Designing a minibinder for a helical, aromatic-rich face of an Arc-like protein

The target is an Arc-like DNA binding domain-containing protein from Acinetobacter, and the sequence used here may be only one domain of it. The site lies on helices and poses a mixed chemical problem. Phe46, Phe53, Tyr57, Phe61 and Tyr69 offer broad aromatic surface, with Leu58, Leu62, Leu98 and Leu105 adding greasy patches between them. Polar and charged groups are threaded through this surface: Lys50, His55, Gln65, Glu101, Lys104 and Lys112. A binder has to cover the nonpolar area while giving those groups acceptable partners.

Target sequence: MSREDPQLKVRLPQELKDKITESASNLGRSINADVVARLEESFQSFTSNKIDFAHGYLIAFLRAQAAIYHAAIMDLGNAFQKEPFPDLLHEQTRYKILFNEINKLIKSLEEKLLPFDSADNKDAILELLNNPKNLEE

The starting point is an 80-residue minibinder with four helices. Helix 1 lies along the target's Phe46, Phe53 and Tyr57, helices 2 and 3 cover the middle of the site, and helix 4 runs past Leu98, Glu101 and Leu105.

Starting binder sequence: DDEDEDEFEELKAELAELMADGSVPINSKKVKKLNEKFADFLASDSDDPFDKLMAELIKAQASGGSPDEIVRILREIRKV

Folding the sequences together gives this model.
Amino acid sequence: MSREDPQLKVRLPQELKDKITESASNLGRSINADVVARLEESFQSFTSNKIDFAHGYLIAFLRAQAAIYHAAIMDLGNAFQKEPFPDLLHEQTRYKILFNEINKLIKSLEEKLLPFDSADNKDAILELLNNPKNLEE
Amino acid sequence: DDEDEDEFEELKAELAELMADGSVPINSKKVKKLNEKFADFLASDSDDPFDKLMAELIKAQASGGSPDEIVRILREIRKV
């Protein structure tokens, strides 16, 4: 908070004043800093927060859809092993196309949402590579 | 406007429960209806053509759209 910033004087109910005092102390900042941060947060676009959540859910939806396509690929492969009807192979190929396209879309959306700073991503990748259980997926 | 925000918060809570489950059962009747509501929100609340096409994809899945229809939509999304 700069000394050159304008001042605003407001009356607060005692209960609210106690809450903001405790909040600022818990976060290790001044009461003024905590009030400013909370007011700034309250003026952030509600639409932006909705879109960020929506994109997170899109990944979950696409992963569920990819799992369905993968299961269909496996089931059709097993059915073809039992009775090698050409229609089973044609249908399996259509699900392979869907699976490939949806995985590309998932990757594209993850890149949209993840920070480019790769430090945390590097650690997660190294953990995946160093844990044999993850490779059995 | 305030009604729209309350409706979204209810939808968000239901979708968050599905995400926390670790497996989103998108073929279930209940979840298909939730995803249709989500698709409507996504198409109406975003100006991004990507989000509008994603809404189209979700609705096609929910209505049992053919593999050919799904591929067409996926290819349109790639153009954006």

Everything said here about structures and outcomes is a model's prediction, not a laboratory measurement.

The first candidate carries F41T + S46Q + F50L. It is much less likely to bind than the parent sequence, by the model, and the parent stays. In the parent, the binder's Phe41 on helix 2 rests on the target's Lys50, Phe50 on helix 3 covers Leu105 and Leu109, and Ser46, in a loop, only grazes Ile51. The candidate's complex is not placed with confidence, so its new contacts cannot be read. Two aromatic rings are lost at once, which may cost nonpolar cover, but the three mutations cannot be separated.

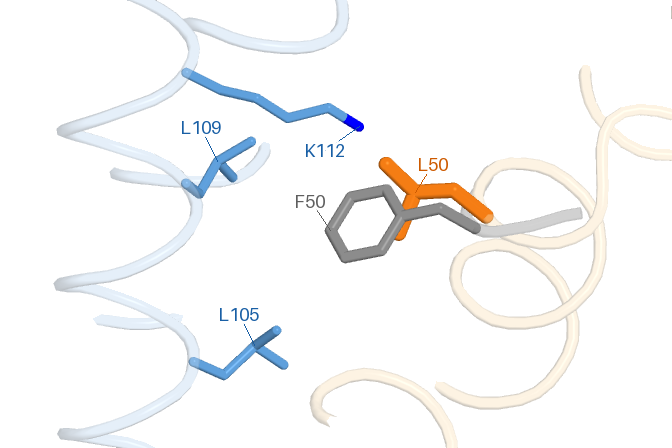
Close-up of F50L near the target's Leu105, Leu109 and Lys112, with the old side chain gray, the new one orange and the target's residues blue; the variant is laid onto the earlier design's pose. In every panel, a dashed line is a polar contact in that particular model; the text follows the consensus of the predictions, so the two can differ.

Next comes N35I + D51S + I58F, which is strongly disfavored by the calculation, so the parent sequence is unchanged. Asn35 on helix 2 hydrogen-bonds to the target's Tyr57 and lies against Phe61. On helix 3, Asp51 hydrogen-bonds to His55 and Ile58 sits on Phe61. Ile cannot replace the hydrogen bond of Asn35, a plausible part of the loss, though the model gives no reliable pose to confirm it.

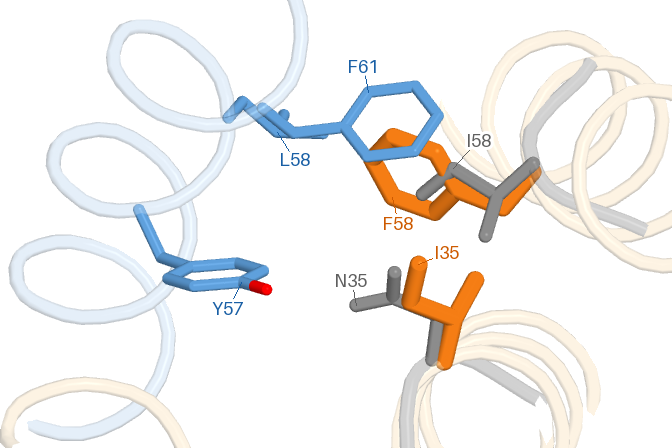
Close-up of I58F and N35I with the target's Tyr57, Leu58 and Phe61, the variant laid onto the earlier design's pose.

F8V + L57M follows, and it underperforms the parent sequence in silico by a wide margin; the parent is kept. Phe8 on helix 1 covers the target's Phe46 and the Lys50 side chain, while Leu57 on helix 3 makes only marginal contact with Leu62 and Leu105. Val is much smaller than Phe and has no ring, so it probably leaves part of that surface exposed. The new interface is unresolved, and Leu57 changes too.

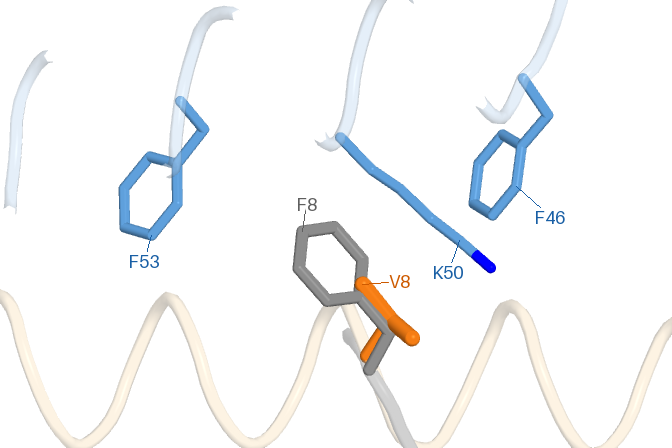
Close-up of F8V beside the target's Phe46, Lys50 and Phe53, the variant laid onto the earlier design's pose.

N35H + M54H + I77L is predicted to be strongly deleterious, and the parent sequence carries on. Asn35 has the partners already described, Met54 on helix 3 fills space against the target's Leu58 and Leu62, and Ile77 on helix 4 meets Leu105. Putting a polar His in place of Met54 suits a leucine-lined spot poorly, which may contribute. No dependable pose emerges, and the share of each mutation is unknown.

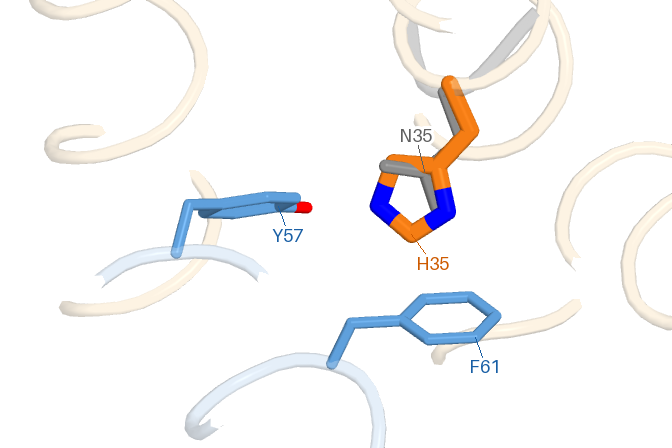
Close-up of N35H with the target's Tyr57 and Phe61, the variant laid onto the earlier design's pose.

With L42M + D68H + L74K, the complex is predicted to be heavily destabilized, and the parent sequence remains. Leu42 on helix 2 contacts the target's Leu58. On helix 4, Asp68 forms a salt bridge with Arg94 and Leu74 lies against Glu101. D68H gives up a dependable negative charge opposite an arginine, a likely cost. Lys74 could in principle pair with Glu101, but the model shows no trustworthy arrangement in which to check.

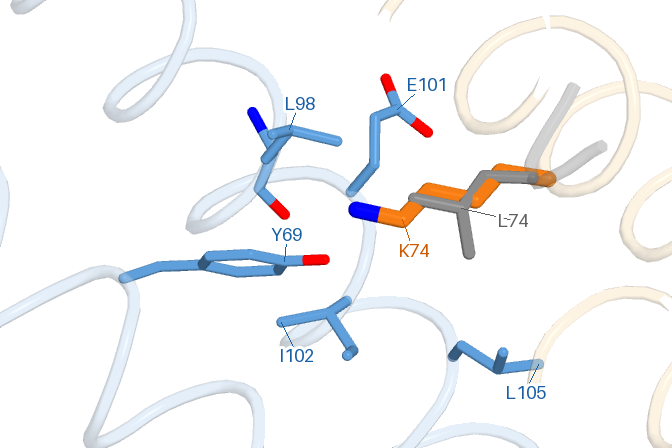
Close-up of L74K among the target's Tyr69, Leu98, Glu101, Ile102 and Leu105, the variant laid onto the earlier design's pose.

K12V + F38L is less likely to bind than the parent sequence, by the model, and is not carried forward. Both positions keep their partners: residue 12 on helix 1 still meets the target's Phe53, and residue 38 on helix 2 still meets Ala54, Tyr57 and Leu58. The pose shifts, however. Met19 leaves Phe53, Val24 leaves Ala60, and Ile58 trades Phe61 for Leu58, while Leu42 gains Ala54 and Phe50 gains His55. Losing the ring at position 38 may weaken the aromatic packing, but the pair is not resolved into its parts.

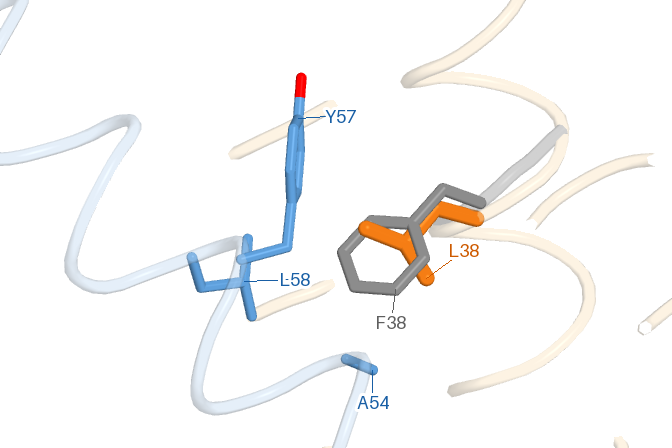
Close-up of F38L with the target's Ala54, Tyr57 and Leu58, the old binder laid onto the new pose.

L18V + V24P + F38Y fares far worse than the parent sequence in the calculation, which strongly disfavors it. Leu18 on helix 1 only brushes the target's Tyr57, Val24 in the loop after it touches Ala60, and Phe38 has the contacts just described. The model does not settle on a pose. Proline restricts the backbone and could disturb that loop, but the three mutations arrive together and none can be blamed alone. The parent sequence stands.

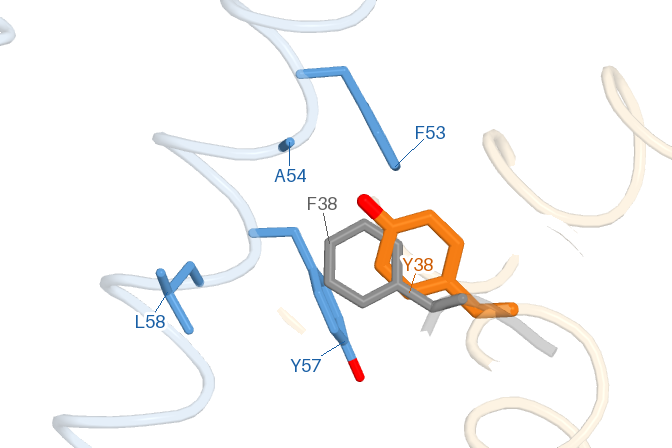
Close-up of F38Y with the target's Phe53, Ala54, Tyr57 and Leu58.

N35Q is a single mutation, and it is predicted to be strongly deleterious, leaving the parent sequence in place. Gln has the same amide group as Asn on a longer side chain, yet the confident pose is lost along with the readable contacts to the target's Tyr57 and Phe61. The likely inference is that this spot needs both the amide and the shorter reach; Ile, His and Gln each lack at least one of these.

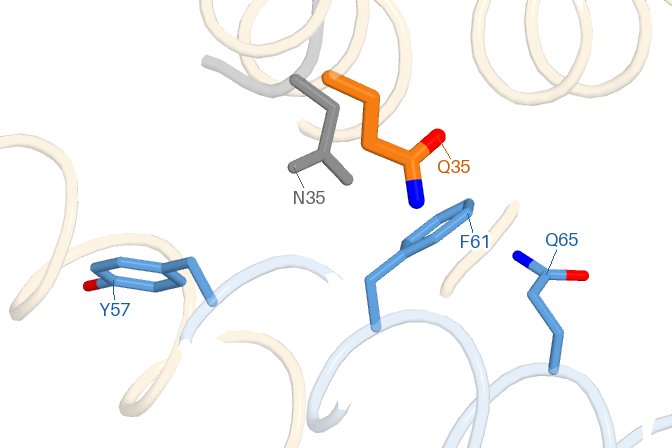
Close-up of N35Q with the target's Tyr57, Phe61 and Gln65.

E9D + D48M underperforms the parent sequence in silico, and the parent is retained. Glu9 on helix 1 is at the edge of the target's Phe46, and Asp48, in the loop between helices 2 and 3, forms a salt bridge with Lys112. Met has no charge to offer that lysine, which probably hurts, although the new contacts cannot be read and E9D may also matter.

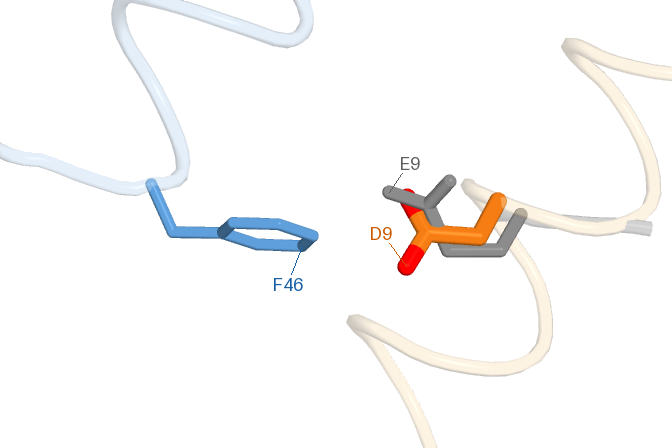
Close-up of E9D near the target's Phe46, the variant laid onto the earlier design's pose.

D51L, alone on helix 3, outperforms the parent sequence in silico and becomes the new parent. The hydrogen bond from Asp51 to the target's His55 disappears, and Leu51 only skims Leu58. Elsewhere Leu74 gains Ile102, while Asn35 loses its contact with Phe61. A nonpolar side chain may simply suit this greasy neighborhood better than a charged one, but the modest contacts only partly explain the gain.

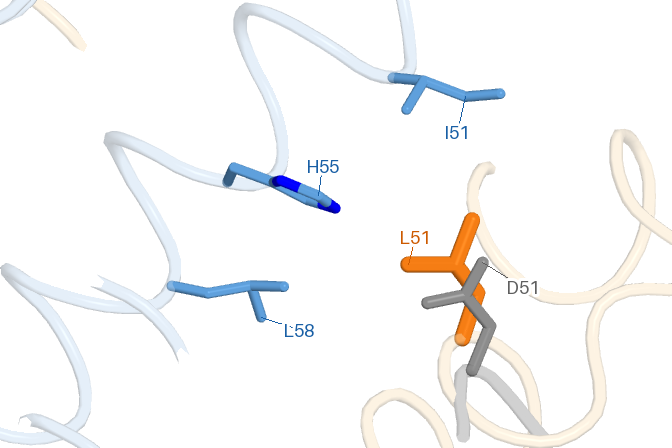
Close-up of D51L with the target's Ile51, His55 and Leu58.

Tested on that new parent, I26K is disfavored by the calculation, and D51L alone is kept. Ile26 sits in the loop before helix 2, against the target's Phe61, Ala64, Gln65 and Ile68. Lys26 holds none of these steadily. Val24 and Pro25 pick up Phe61 and Ala64, and Gln61 hydrogen-bonds to Gln65, but Val24 loses Ala60 and Asn35 loses its packing on Tyr57. A charged chain is a poor substitute for Ile in a mostly nonpolar pocket.

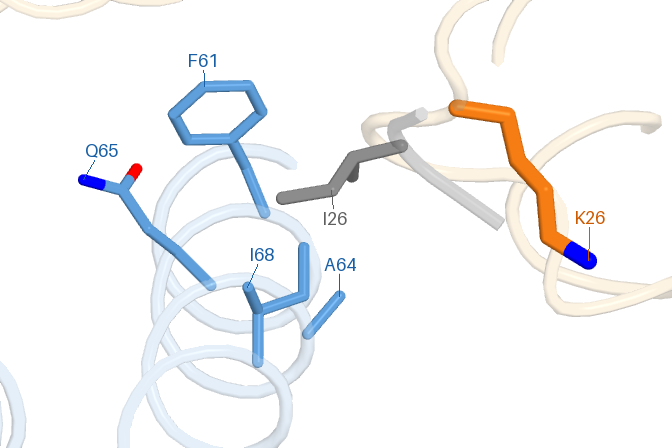
Close-up of I26K with the target's Phe61, Ala64, Gln65 and Ile68.

E17A + K29P + Q61Y is predicted to stabilize the complex relative to the parent sequence, and all three mutations are carried forward. Residues 17 on helix 1 and 29 on helix 2 have no steady target contact before or after. On helix 3, Gln61 touches only the target's Phe61, whereas Tyr61 reaches Phe61, Gln65 and Tyr69 and hydrogen-bonds to Tyr69. Phe50 also gains His55 and Leu58, and Met54 gains Ala54, while Met19 loses Phe53 and Val24 loses Tyr57 and Ala60. An aromatic ring with a hydroxyl fits this mixed surface, but the other two mutations may contribute through the binder's own fold.

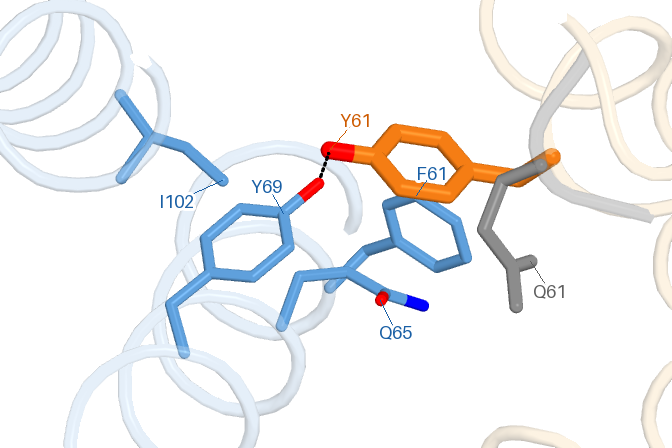
Close-up of Q61Y with the target's Phe61, Gln65, Tyr69 and Ile102.

L15Q + F41H + I77M is much less likely to bind than this updated parent sequence, by the model, and is dropped. Gln15 on helix 1 keeps the target's Tyr57 but loses Phe53. His41 gains a hydrogen bond and fuller contact with Lys50, which Phe41 now barely reaches, and Met77 adds Leu58 to Leu105. Met19, Pro67 and Arg78 lose Tyr57, Leu98 and Ser108 respectively. Polar Gln between two aromatic residues is a plausible weak point, though the mutations are not tested apart.

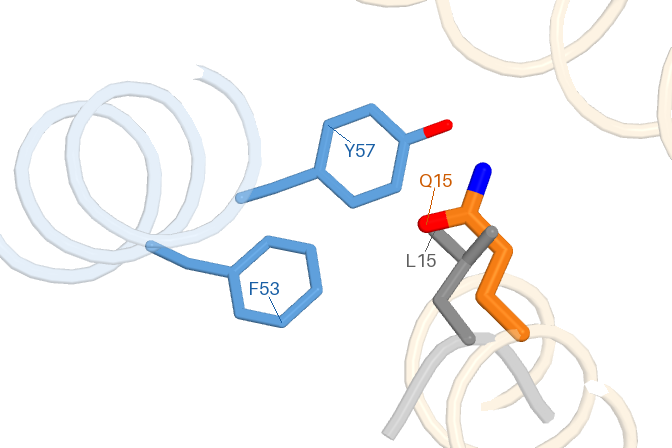
Close-up of L15Q with the target's Phe53 and Tyr57.

F41S + D48L + R78W is predicted to be strongly deleterious, so the parent sequence holds. Ser41 hydrogen-bonds to the target's Lys50 through both backbone and side chain, and Leu48 settles on Ile51, which Asp48 only grazed. On helix 4, Arg78 had paired with Glu101 and lain along Lys104, Leu105 and Ser108; Trp78 retains only Lys104. Phe38 gains Ala54, but Phe50 loses His55 and Leu58, and Met54 loses Ala54. Losing the charge pairing with Glu101 is a likely cost, not an isolated one.

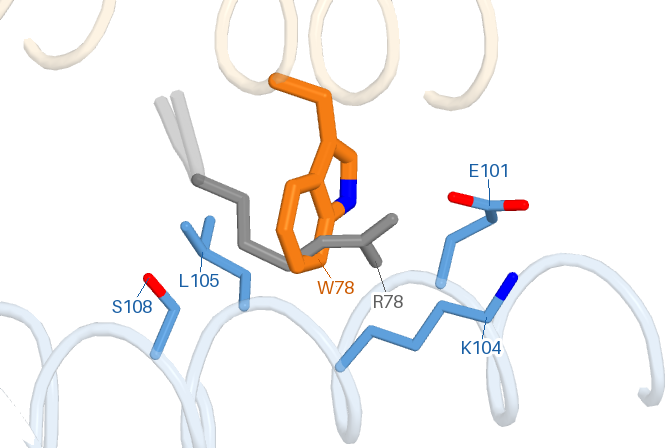
Close-up of R78W with the target's Glu101, Lys104, Leu105 and Ser108.

I70M, a single mutation on helix 4, is strongly disfavored by the calculation, and the parent sequence is unchanged. Ile70 sits firmly on the target's Leu98, while Met70 makes only glancing contact with Leu98 and Tyr69, and Arg78 loses Ser108. Met is more flexible than Ile, which may make it a looser fit, although so small a change in contacts hardly accounts for so large a drop.

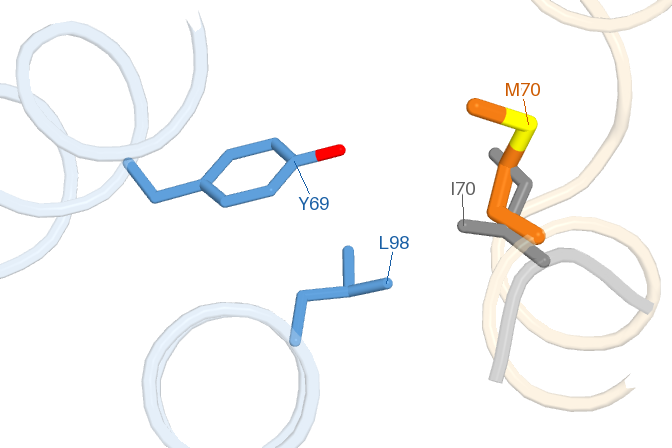
Close-up of I70M with the target's Tyr69 and Leu98.

F41I is predicted to be neutral: the model ranks it about level with the parent sequence, which is retained. Phe41 and Ile41 both lie at the fringe of the target's Lys50. Since both are nonpolar and neither makes much contact, the exchange plausibly matters little.

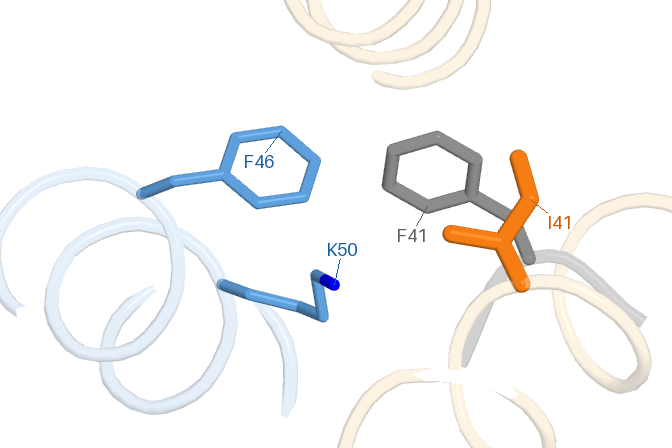
Close-up of F41I with the target's Phe46 and Lys50.

V24H + F38Y is more likely to bind than the parent sequence, by the model, and both mutations are adopted. Residue 24, in the loop, has no steady target contact before or after. Tyr38 keeps the same partners as Phe38, the target's Phe53 and Tyr57. The ring is conserved, which fits continued packing, but the listed contacts do not explain the improvement, nor do they show which mutation supplies it.

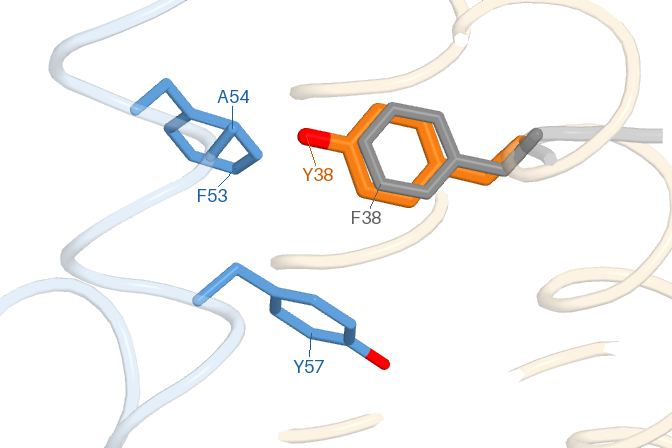
Close-up of F38Y with the target's Phe53, Ala54 and Tyr57.

This candidate is the overall best, and the model ranks it far above the starting binder. It combines E17A, V24H, K29P, F38Y, D51L and Q61Y.

Best binder sequence: DDEDEDEFEELKAELAALMADGSHPINSPKVKKLNEKYADFLASDSDDPFLKLMAELIKAYASGGSPDEIVRILREIRKV

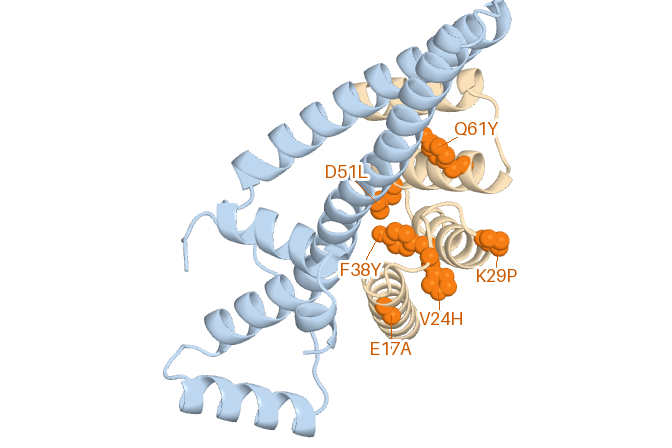
The whole final complex, with the target pale blue, the binder pale orange and the side chains that differ from the start shown as orange spheres.

What the predictions favor for this target is a nonpolar, ring-rich binder surface with a few well-placed polar groups. On helix 1, Phe8 and Leu15 cover the target's Phe46, Phe53 and Tyr57; shrinking the first or making the second polar appears only in failing combinations, so caution is sensible but not proven. Position 26 favors a nonpolar side chain such as Ile, since Lys alone does worse. Position 35 favors Asn, whose hydrogen bond to Tyr57 persists in the best design; Gln alone fails badly, and Ile and His fail in company.

Position 38 favors an aromatic residue. Tyr belongs to the best design, but it also appears in a failing combination, so its own effect is unsettled. At 51, Leu is preferred to Asp. At 61, Tyr suits the surface formed by Phe61, Gln65 and Tyr69, with the reservation that it arrived with two other mutations. Position 41 tolerates Phe or Ile equally; Thr, His and Ser occur only in losing groups.

On helix 4, Ile70 is best left against Leu98, as even Met is predicted to be costly. Arg78 appears useful for its pairing with Glu101 despite the nearby Lys104, though its replacement was never tested alone. The things to avoid are charge in the nonpolar pocket around Phe61 and Ala64, changes to the Asn that meets Tyr57, and the assumption that a new hydrogen bond must help: His41 and Ser41 both gain one with Lys50, in candidates that still rank far lower.